# Shaping a nanobody against 3-deoxy-manno-octulosonate cytidylyltransferase

The surface this nanobody covers is made of two helical stretches of the target, the loops that follow them and a little neighbouring strand. It belongs to 3-deoxy-manno-octulosonate cytidylyltransferase from Synergistales, and the sequence used may be only one domain of the enzyme.

Target sequence: MKTLIVIPARYASTRLPGKPLLRIAGVPLVVRVLRQAMRCTSVTDVLVAADDERIADVVRAEGGQVMLTPPDLPSGGDRVAFAAREYGPADIIFNIQVDDPLVGPDIVDPLTELLAPAECSLIP

Starting nanobody: QVQLQESGGGLVQAGGSLRLSCAASGITVSDAVLAWYRQTPGKQRERIAIILQDGDTAYVDSVKGRFTISRDDAKNTMYLQMNSLIPEDTAVYYCNLNGGGDNAGEVFWGRGTQVTVSS

This is the structural model for those sequences.
Amino acid sequence: MKTLIVIPARYASTRLPGKPLLRIAGVPLVVRVLRQAMRCTSVTDVLVAADDERIADVVRAEGGQVMLTPPDLPSGGDRVAFAAREYGPADIIFNIQVDDPLVGPDIVDPLTELLAPAECSLIP
Amino acid sequence: QVQLQESGGGLVQAGGSLRLSCAASGITVSDAVLAWYRQTPGKQRERIAIILQDGDTAYVDSVKGRFTISRDDAKNTMYLQMNSLIPEDTAVYYCNLNGGGDNAGEVFWGRGTQVTVSS
């Protein structure tokens, strides 16, 4: 069974431009979310789907995987779908936003076990 | 040239212990995200333990409290201490390195080492 976490990260935001790179206690938001996602050991892979090389560089420096995605995708959900399609077949896909830095193994790993035999789905 | 060399596998009786090593050359482990995977025949590889650049670790429930991932930056080596082994731990174990710093974006795998736990 293949389980994928996709973290959509858009540089342009009407509320907070550059939000994935904003620092909380010295650490960019995307890095905080990436670290929590990487702790989810029930998950096959973690992938940041970014629209800007500045985000991609930060993810790579942390040892994370990143895919550049078209900047004109209309939503985070569309970005996740694009990245998942390019990545390859997965049975379960978790959509984890950069503004959800507390979503991690306590939530993801139990859900992966409950879903394990059956489904590939996007979960917002 | 980057190489990952696993060692420490073998045959052990249930209740026993093994320590797996993954020695890296051509890349530093301190800059990397490191993990151990295992694979039984006919199944997909499973990530069982991970250690992040900041030293934070995580384990699948089936090995929590029994297995410990660590790294020794001076020896450029990652370890998996495996205690209280059970027959279900029988698998090929692989080390995995996702490079950071100057090796950002690079992914490397070892060739694997067999662990067999007899009852």
């Amino acid at each position: 069974m293949k389980t994928l976490i996709v973290i959509p990260a858009r540089y342009a935001s009407t509320r907070l431009p550059g939000k994935p790179l904003l620092r909380i206690a010295g650490v960019p938001l995307v890095v905080r979310v990436l670290r929590q996602a990487m702790r989810c050991t029930s998950v096959t892979d973690v992938l940041v789907a970014a629209d800007d090389e500045r985000i991609a560089d930060v993810v790579r420096a942390e040892g994370g995987q990143v895919m550049l995605t078209p900047p004109d995708l209309p939503s985070g959900g569309d970005r996740v779908a694009f990245a998942a399609r390019e990545y390859g077949p997965a049975d379960i896909i978790f959509n984890i936003q950069v503004d959800d830095p507390l979503v991690g193994p306590d939530i993801v790993d139990p859900l992966t076990e409950l879903l394990a035999p059956a489904e590939c789905s996007l979960i917002p | 040239q980057v190489q990952l060399q696993e060692s420490g596998g073998g045959l052990v009786q249930a209740g026993g212990s093994l320590r797996l090593s993954c020695a890296a050359s051509g890349i530093t482990v301190s800059d990397a995200v490191l993990a151990w995977y295992r694979q039984t025949p006919g199944k997909q590889r499973e990530r069982i333990a991970i250690i992040l650049q900041d030293g934070d670790t995580a384990y699948v429930d089936s090995v929590k409290g029994r297995f410990t991932i660590s790294r020794d930056d001076a020896k450029n080596t990652m370890y998996l201490q495996m205690n209280s082994l059970i027959p279900e731990d029988t698998a090929v174990y692989y080390c995995n390195l996702n490079g950071g710093g100057d090796n950002a974006g690079e992914v490397f795998w070892g060739r694997g080492t067999q662990v067999t736990v007899s009852s």

Residues are numbered sequentially along each chain, not by an antibody scheme. Every structure here is a prediction, and every effect on binding is judged from those models, with nothing measured.

At the start, the binder's CDR2 loop lies across target R35, M38 and R39 and reaches A61 and E62. CDR1 meets target M38 and G63, CDR3 meets R60 and G63, and the framework touches M1, M38, C40 and T41. Each mutant is made from the current lead, the best design so far, and compared with it. All substitutions are in the binder.

## CDR3 and CDR1 around target G63

What happens when N98R puts a long, positive side chain into CDR3? The mutant outperforms the starting design in silico and becomes the current lead. Asparagine and arginine both rest against target G63, and binder I50 loses its contact with target M38, so these contacts do not explain the gain.

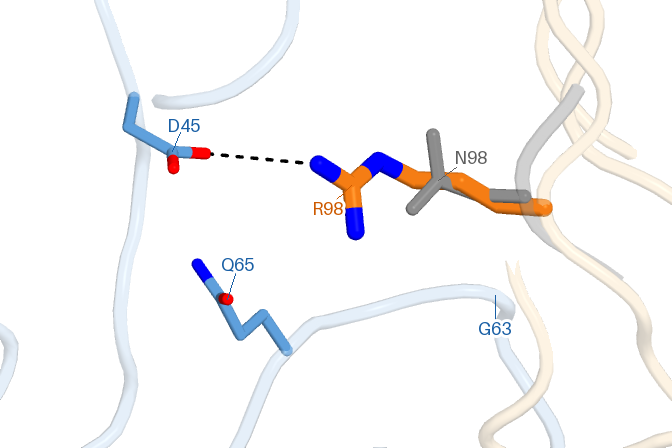
N98R beside target D45, G63 and Q65, with the old side chain in gray, the new one in orange and target residues in blue. These views use one predicted model apiece and draw its polar contacts as dashes; the description keeps to bonds found in a majority of the models.

How does arginine fare in CDR1, as V33R? The modelled interface deteriorates sharply. V33 sits against target G63, whereas the mutant has no reliable predicted placement on the target. A spot suited to a compact, nonpolar valine may have no room for a long, charged chain.

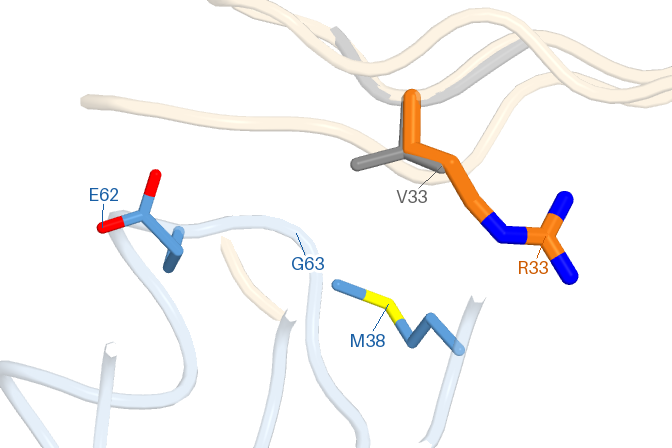
V33R laid onto the earlier design's pose, with target M38, E62 and G63.

What does G99W, a large ring in CDR3, do? It underperforms badly in silico. G99 only grazes target R60 and G63, and with tryptophan the complex cannot be modelled with confidence. Glycine allows tight backbone turns, so its value here may lie in shaping the loop.

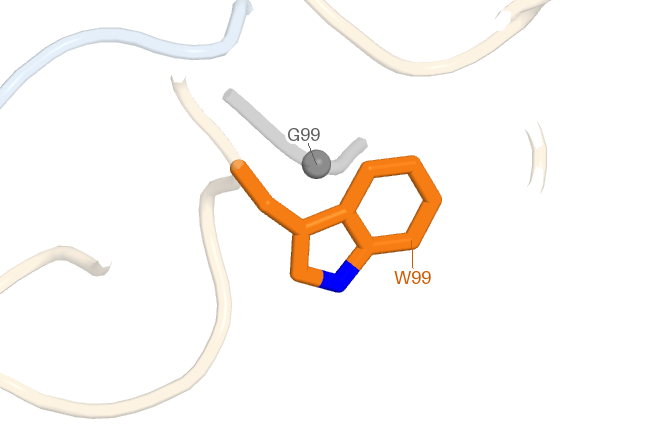
G99W, with no target residue close enough to be drawn.

And if R98M swaps arginine for an uncharged chain of similar reach? The modelled interface gets much worse. R98 lies against target G63, while the methionine mutant finds no dependable pose. Length alone seems insufficient, which points to arginine's charged tip.

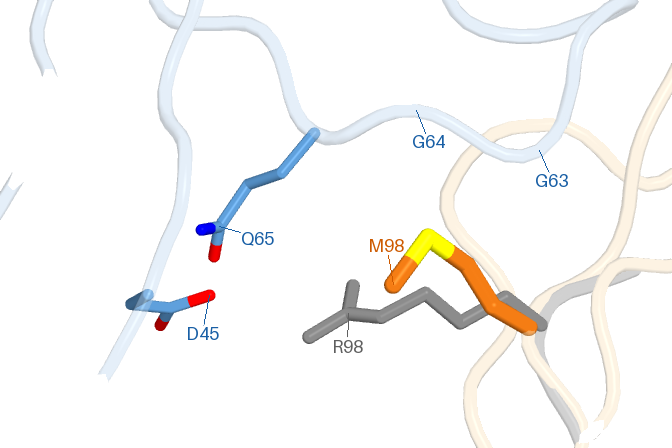
R98M laid onto the earlier design's pose, with target D45, G63, G64 and Q65.

## CDR2 and CDR3 along the target's helices

How do A58P in CDR2 and G105A in CDR3 work together? The pair underperforms by a wide margin in silico. A58 nestles against target R39 and G105 brushes R60, but the mutant's position on the target is uncertain. Both substitutions restrict the backbone, and either could be responsible.

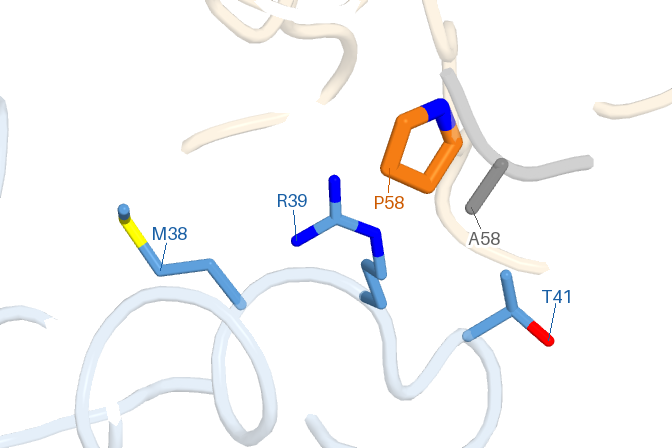
A58P with target M38, R39 and T41.

What follows from L52S, a small polar residue in CDR2? The modelled interface deteriorates severely. L52 lies across target R35, M38 and R39, and no convincing complex emerges with serine. Methionine and the carbon stems of the arginines offer a greasy surface that serine is probably too short and polar to cover.

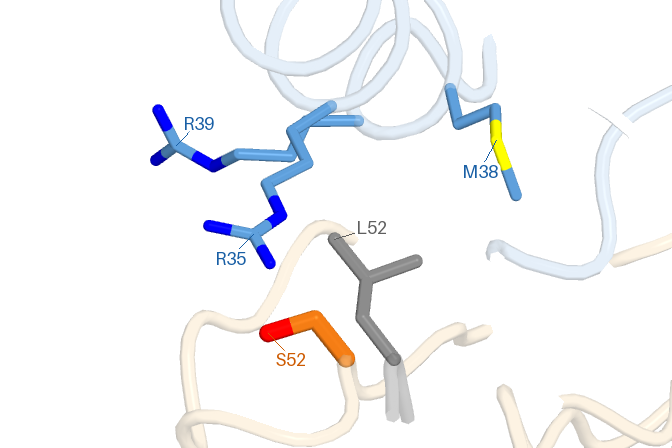
L52S with target R35, M38 and R39.

How does CDR3 take G100L? This mutant falls far behind the current lead in silico. G100 skims target R60 and A61, and leucine leaves the binder without a trustworthy pose. The loop may need a very small or flexible residue where it passes the helix.

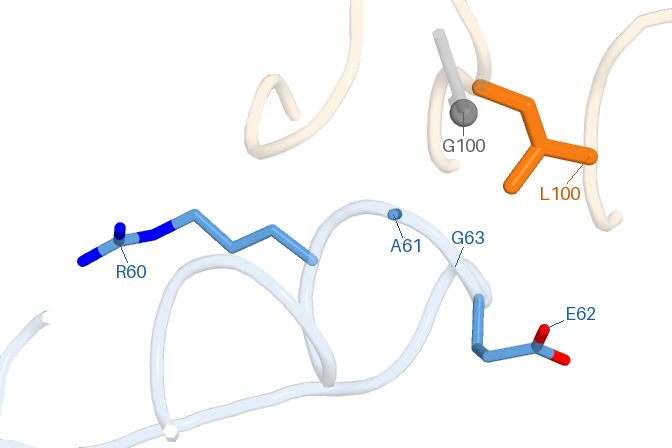
G100L with target R60, A61, E62 and G63.

What about L52Q, a polar side chain closer to leucine in size? It underperforms in silico, though less drastically than serine. Glutamine still touches target R35 and M38 and adds a hydrogen bond to the R35 backbone, but it gives up leucine's contact with R39. Both polar replacements suggest that nonpolar coverage matters here, and that a new hydrogen bond does not make up for it.

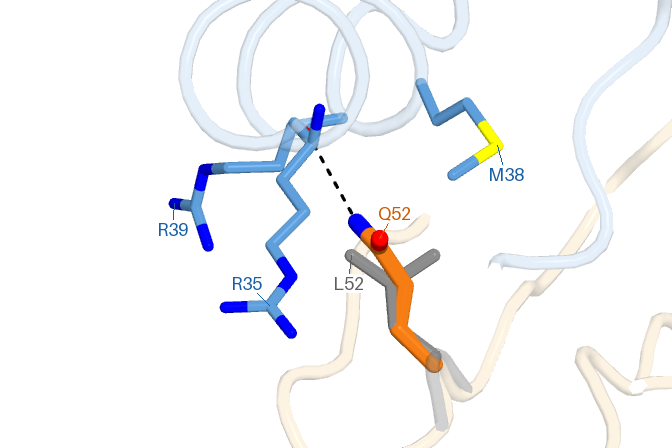
L52Q with target R35, M38 and R39.

Next door in CDR2, what does Q53I bring? The modelled interface improves, and this mutant becomes the current lead. Q53 hydrogen-bonds to the backbone of target A61 and leans on E62, while isoleucine keeps only the E62 contact. The hydrogen bond is evidently dispensable in the model. A compact, branched side chain may settle better against the glutamate's stem, though no new contact accounts for the gain.

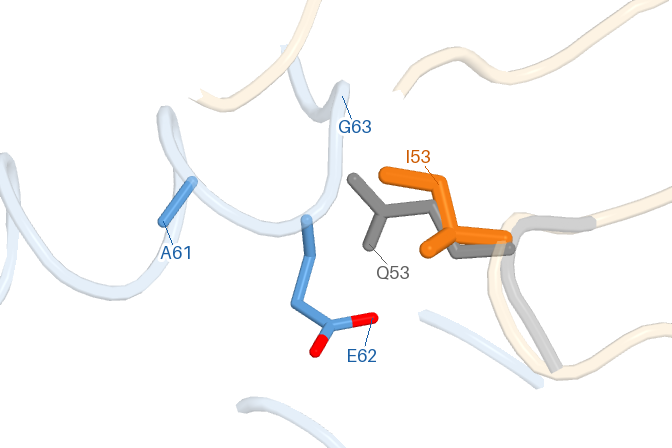
Q53I with target A61, E62 and G63.

What comes of two tyrosines, T57Y in CDR2 and G101Y in CDR3? Together they outperform the current lead in silico, and both are carried forward. T57 hardly reaches target R39, but Y57 hydrogen-bonds to it through its own backbone, and binder D56 now presses against R39 too. Where G101 only brushes target A61, Y101 rests on it and forms a backbone-to-backbone hydrogen bond.

Since both new bonds use the binder's main chain, the tyrosines may help partly by positioning their loops. Neither is tested alone, so the credit belongs to the pair.

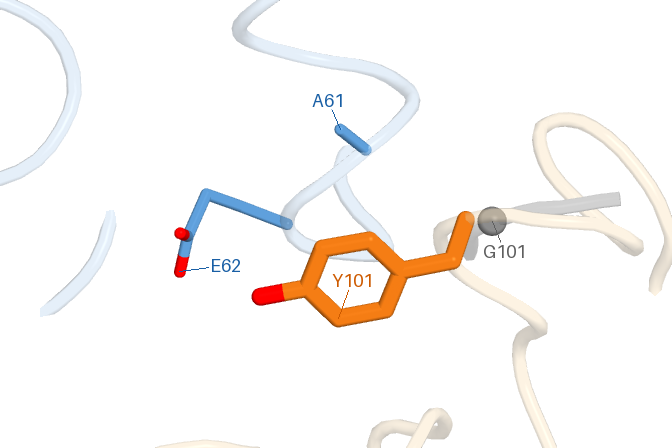
G101Y with target A61 and E62.

## The loops facing target D45, R60 and R39

How does CDR3 respond to R98H with A104Q? The modelled interface deteriorates greatly. In the current lead, R98 forms a salt bridge with target D45 and lies over G63 and G64, of which histidine keeps only G63. Q104 scarcely meets target R60, where A104 sits snugly. Binder L52 and D56 also lose their packing against target R39, and Y101 loses its bond to A61.

Either substitution could contribute. Still, the salt bridge offers a plausible reason for arginine's advantage, since asparagine, methionine and histidine all lack its combination of reach and steady positive charge.

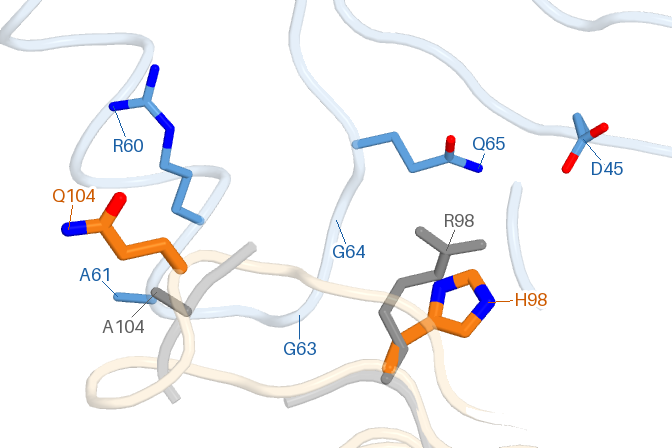
R98H and A104Q with target D45, R60, A61, G63, G64 and Q65.

What is the effect of S30R in CDR1 with A104P in CDR3? The modelled interface is essentially unchanged, and the current lead stays. Neither serine nor arginine at position 30 makes a lasting contact with the target, and proline meets target R60 as alanine does. Both positions appear to have some latitude, at least in this combination.

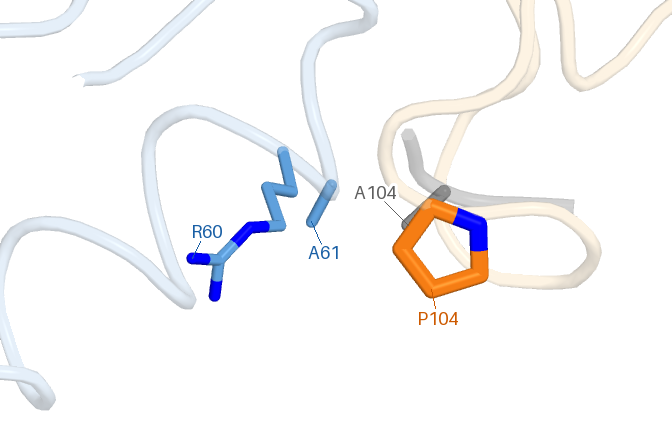
A104P with target R60 and A61.

What if D56W exchanges an acid in CDR2 for an aromatic ring? The mutant underperforms heavily in silico. D56 both touches target R39 and forms a salt bridge with it, whereas the tryptophan version cannot be placed with confidence. Aromatic rings can stack on arginine, but this site seems to prefer a small partner of opposite charge.

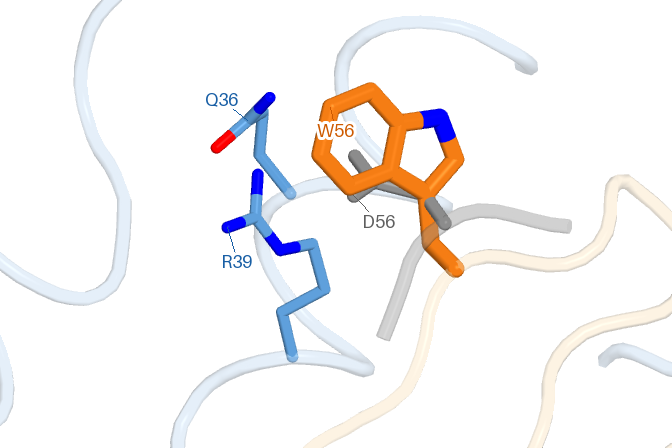
D56W with target Q36 and R39.

How does G100P, which stiffens CDR3, turn out? The modelled interface is much poorer. Glycine lightly touches target R60, A61 and G63, and proline only the first two. Neighbouring binder Y101 also loses its backbone bond to target A61. Together with the leucine result, this suggests that the loop relies on glycine's small size or freedom to bend.

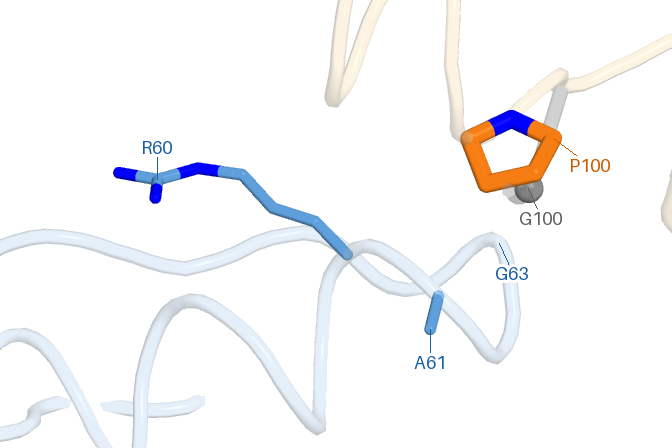
G100P with target R60, A61 and G63.

Where do I53Y in CDR2 and G99L in CDR3 take the design? It underperforms steeply in silico. I53 rests on target E62 and G99 grazes R60 and G63, but the mutant yields no credible arrangement of the two proteins. The result echoes the earlier bulky substitution at 99, so it says little about tyrosine at 53 by itself.

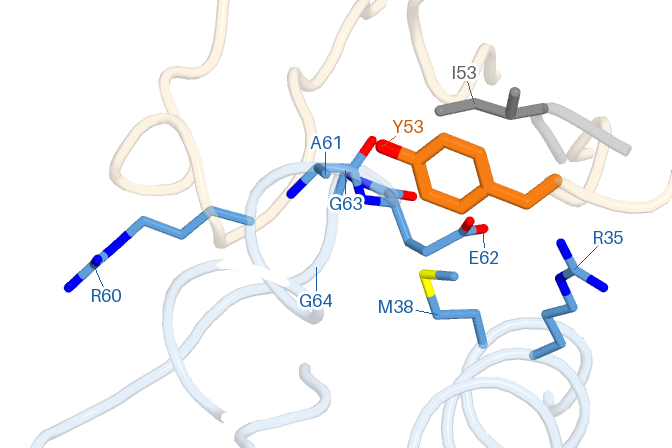
I53Y laid onto the earlier design's pose, with target R35, M38 and R60 through G64.

What does G105L do further along CDR3? The modelled interface deteriorates. Glycine is only just in touch with target R60, while leucine spreads over G63, G64 and Q65. However, binder R98 loses its contacts with target G63 and G64, and Y101 loses its bond to A61. Leucine appears to compete for surface that arginine already uses.

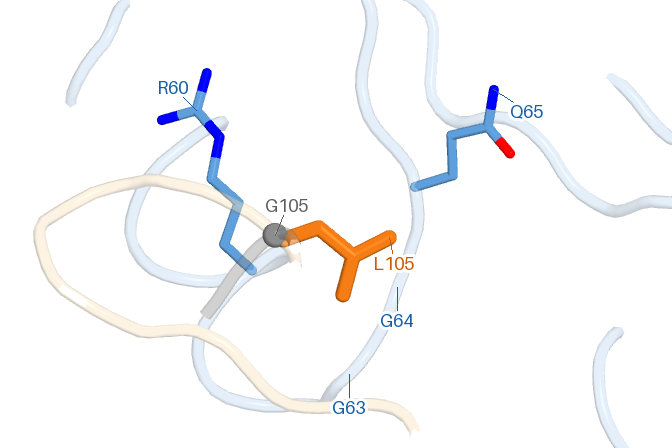
G105L with target R60, G63, G64 and Q65.

How does G99W behave now that the current lead carries I53, Y57 and Y101? Again it underperforms by a long way in silico. Glycine's light contact with target R60 and G63 gives way to a tryptophan with no consistent target contact, and binder A104 comes away from R60. The ring probably disturbs the loop while offering the target nothing.

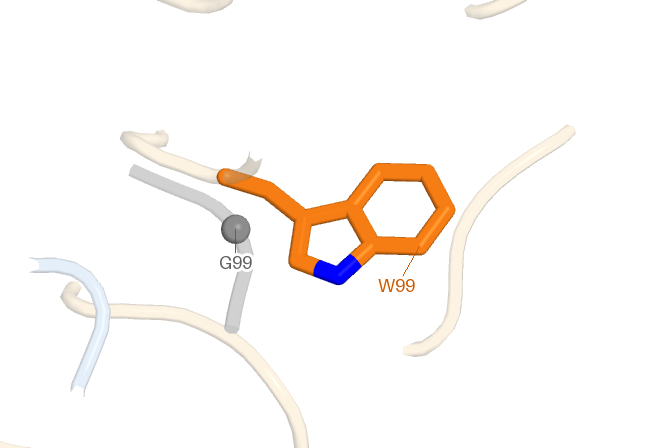
G99W in the updated lead, with no target residue near enough to be drawn.

And what of two small polar substitutions, D56T in CDR2 and G100S in CDR3? The mutant underperforms in silico, so the current lead stands. Threonine loses the salt bridge and only brushes target R39, while serine sits more firmly on target A61 than glycine does. Packing is also lost between binder I50 and target M38, binder L52 and target R39, and binder R98 and target G64. The missing charge is a plausible cause, but the two substitutions cannot be separated.

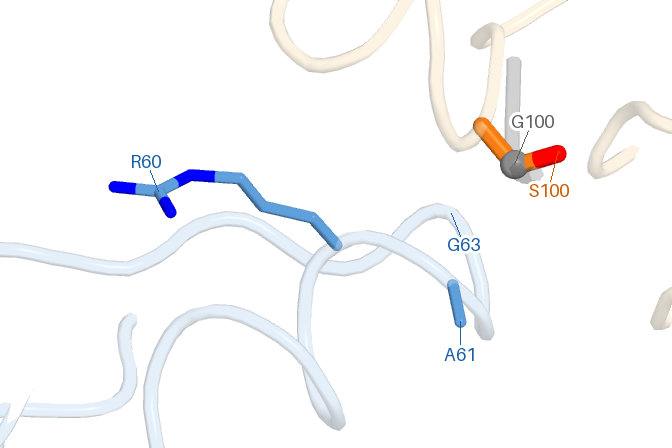
G100S with target R60, A61 and G63.

## The whole interface

The best design carries N98R, Q53I, T57Y and G101Y. It far outperforms the starting nanobody in silico, although its predicted interface is only moderately confident.

Final nanobody: QVQLQESGGGLVQAGGSLRLSCAASGITVSDAVLAWYRQTPGKQRERIAIILIDGDYAYVDSVKGRFTISRDDAKNTMYLQMNSLIPEDTAVYYCNLRGGYDNAGEVFWGRGTQVTVSS

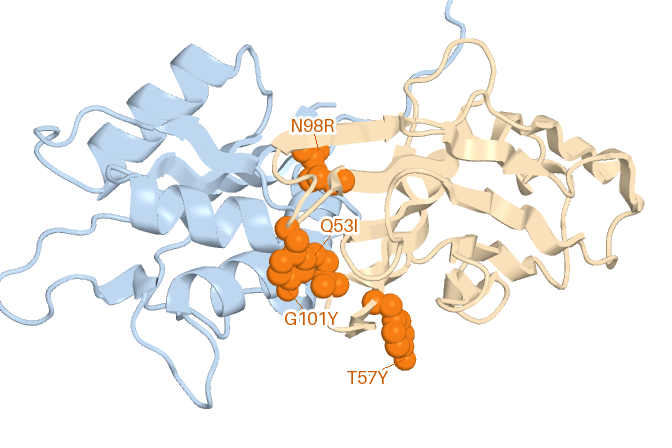
The final complex, with the target in pale blue, the binder in pale orange and side chains that differ from the start as orange spheres.

Along target R35, M38 and R39, the predictions favor a nonpolar centre with acids beside it. Binder L52 covers that centre, with V33 and I50 on M38, while D54 pairs with R35 and D56 with R39. Binder A58 and the backbone of Y57 also meet R39, and framework R47 and V60 hold the neighbouring stretch from M38 to T41. Of these, I50, D54, R47 and V60 are never varied, so their importance is inferred from contacts alone.

Around the other helix, the models favor arginine at binder 98, reaching target D45 across G63 and G64, and isoleucine at 53 against E62. Y101, favored together with Y57, meets target A61, and a compact alanine or proline at 104 sits against R60.

The predictions argue against polar replacements for binder L52, arginine at 33, and giving up the charge at 56 or 98. They also favor keeping the glycines at 99, 100 and 105, where added bulk or stiffness costs the modelled interface even though the glycines themselves hardly touch the target.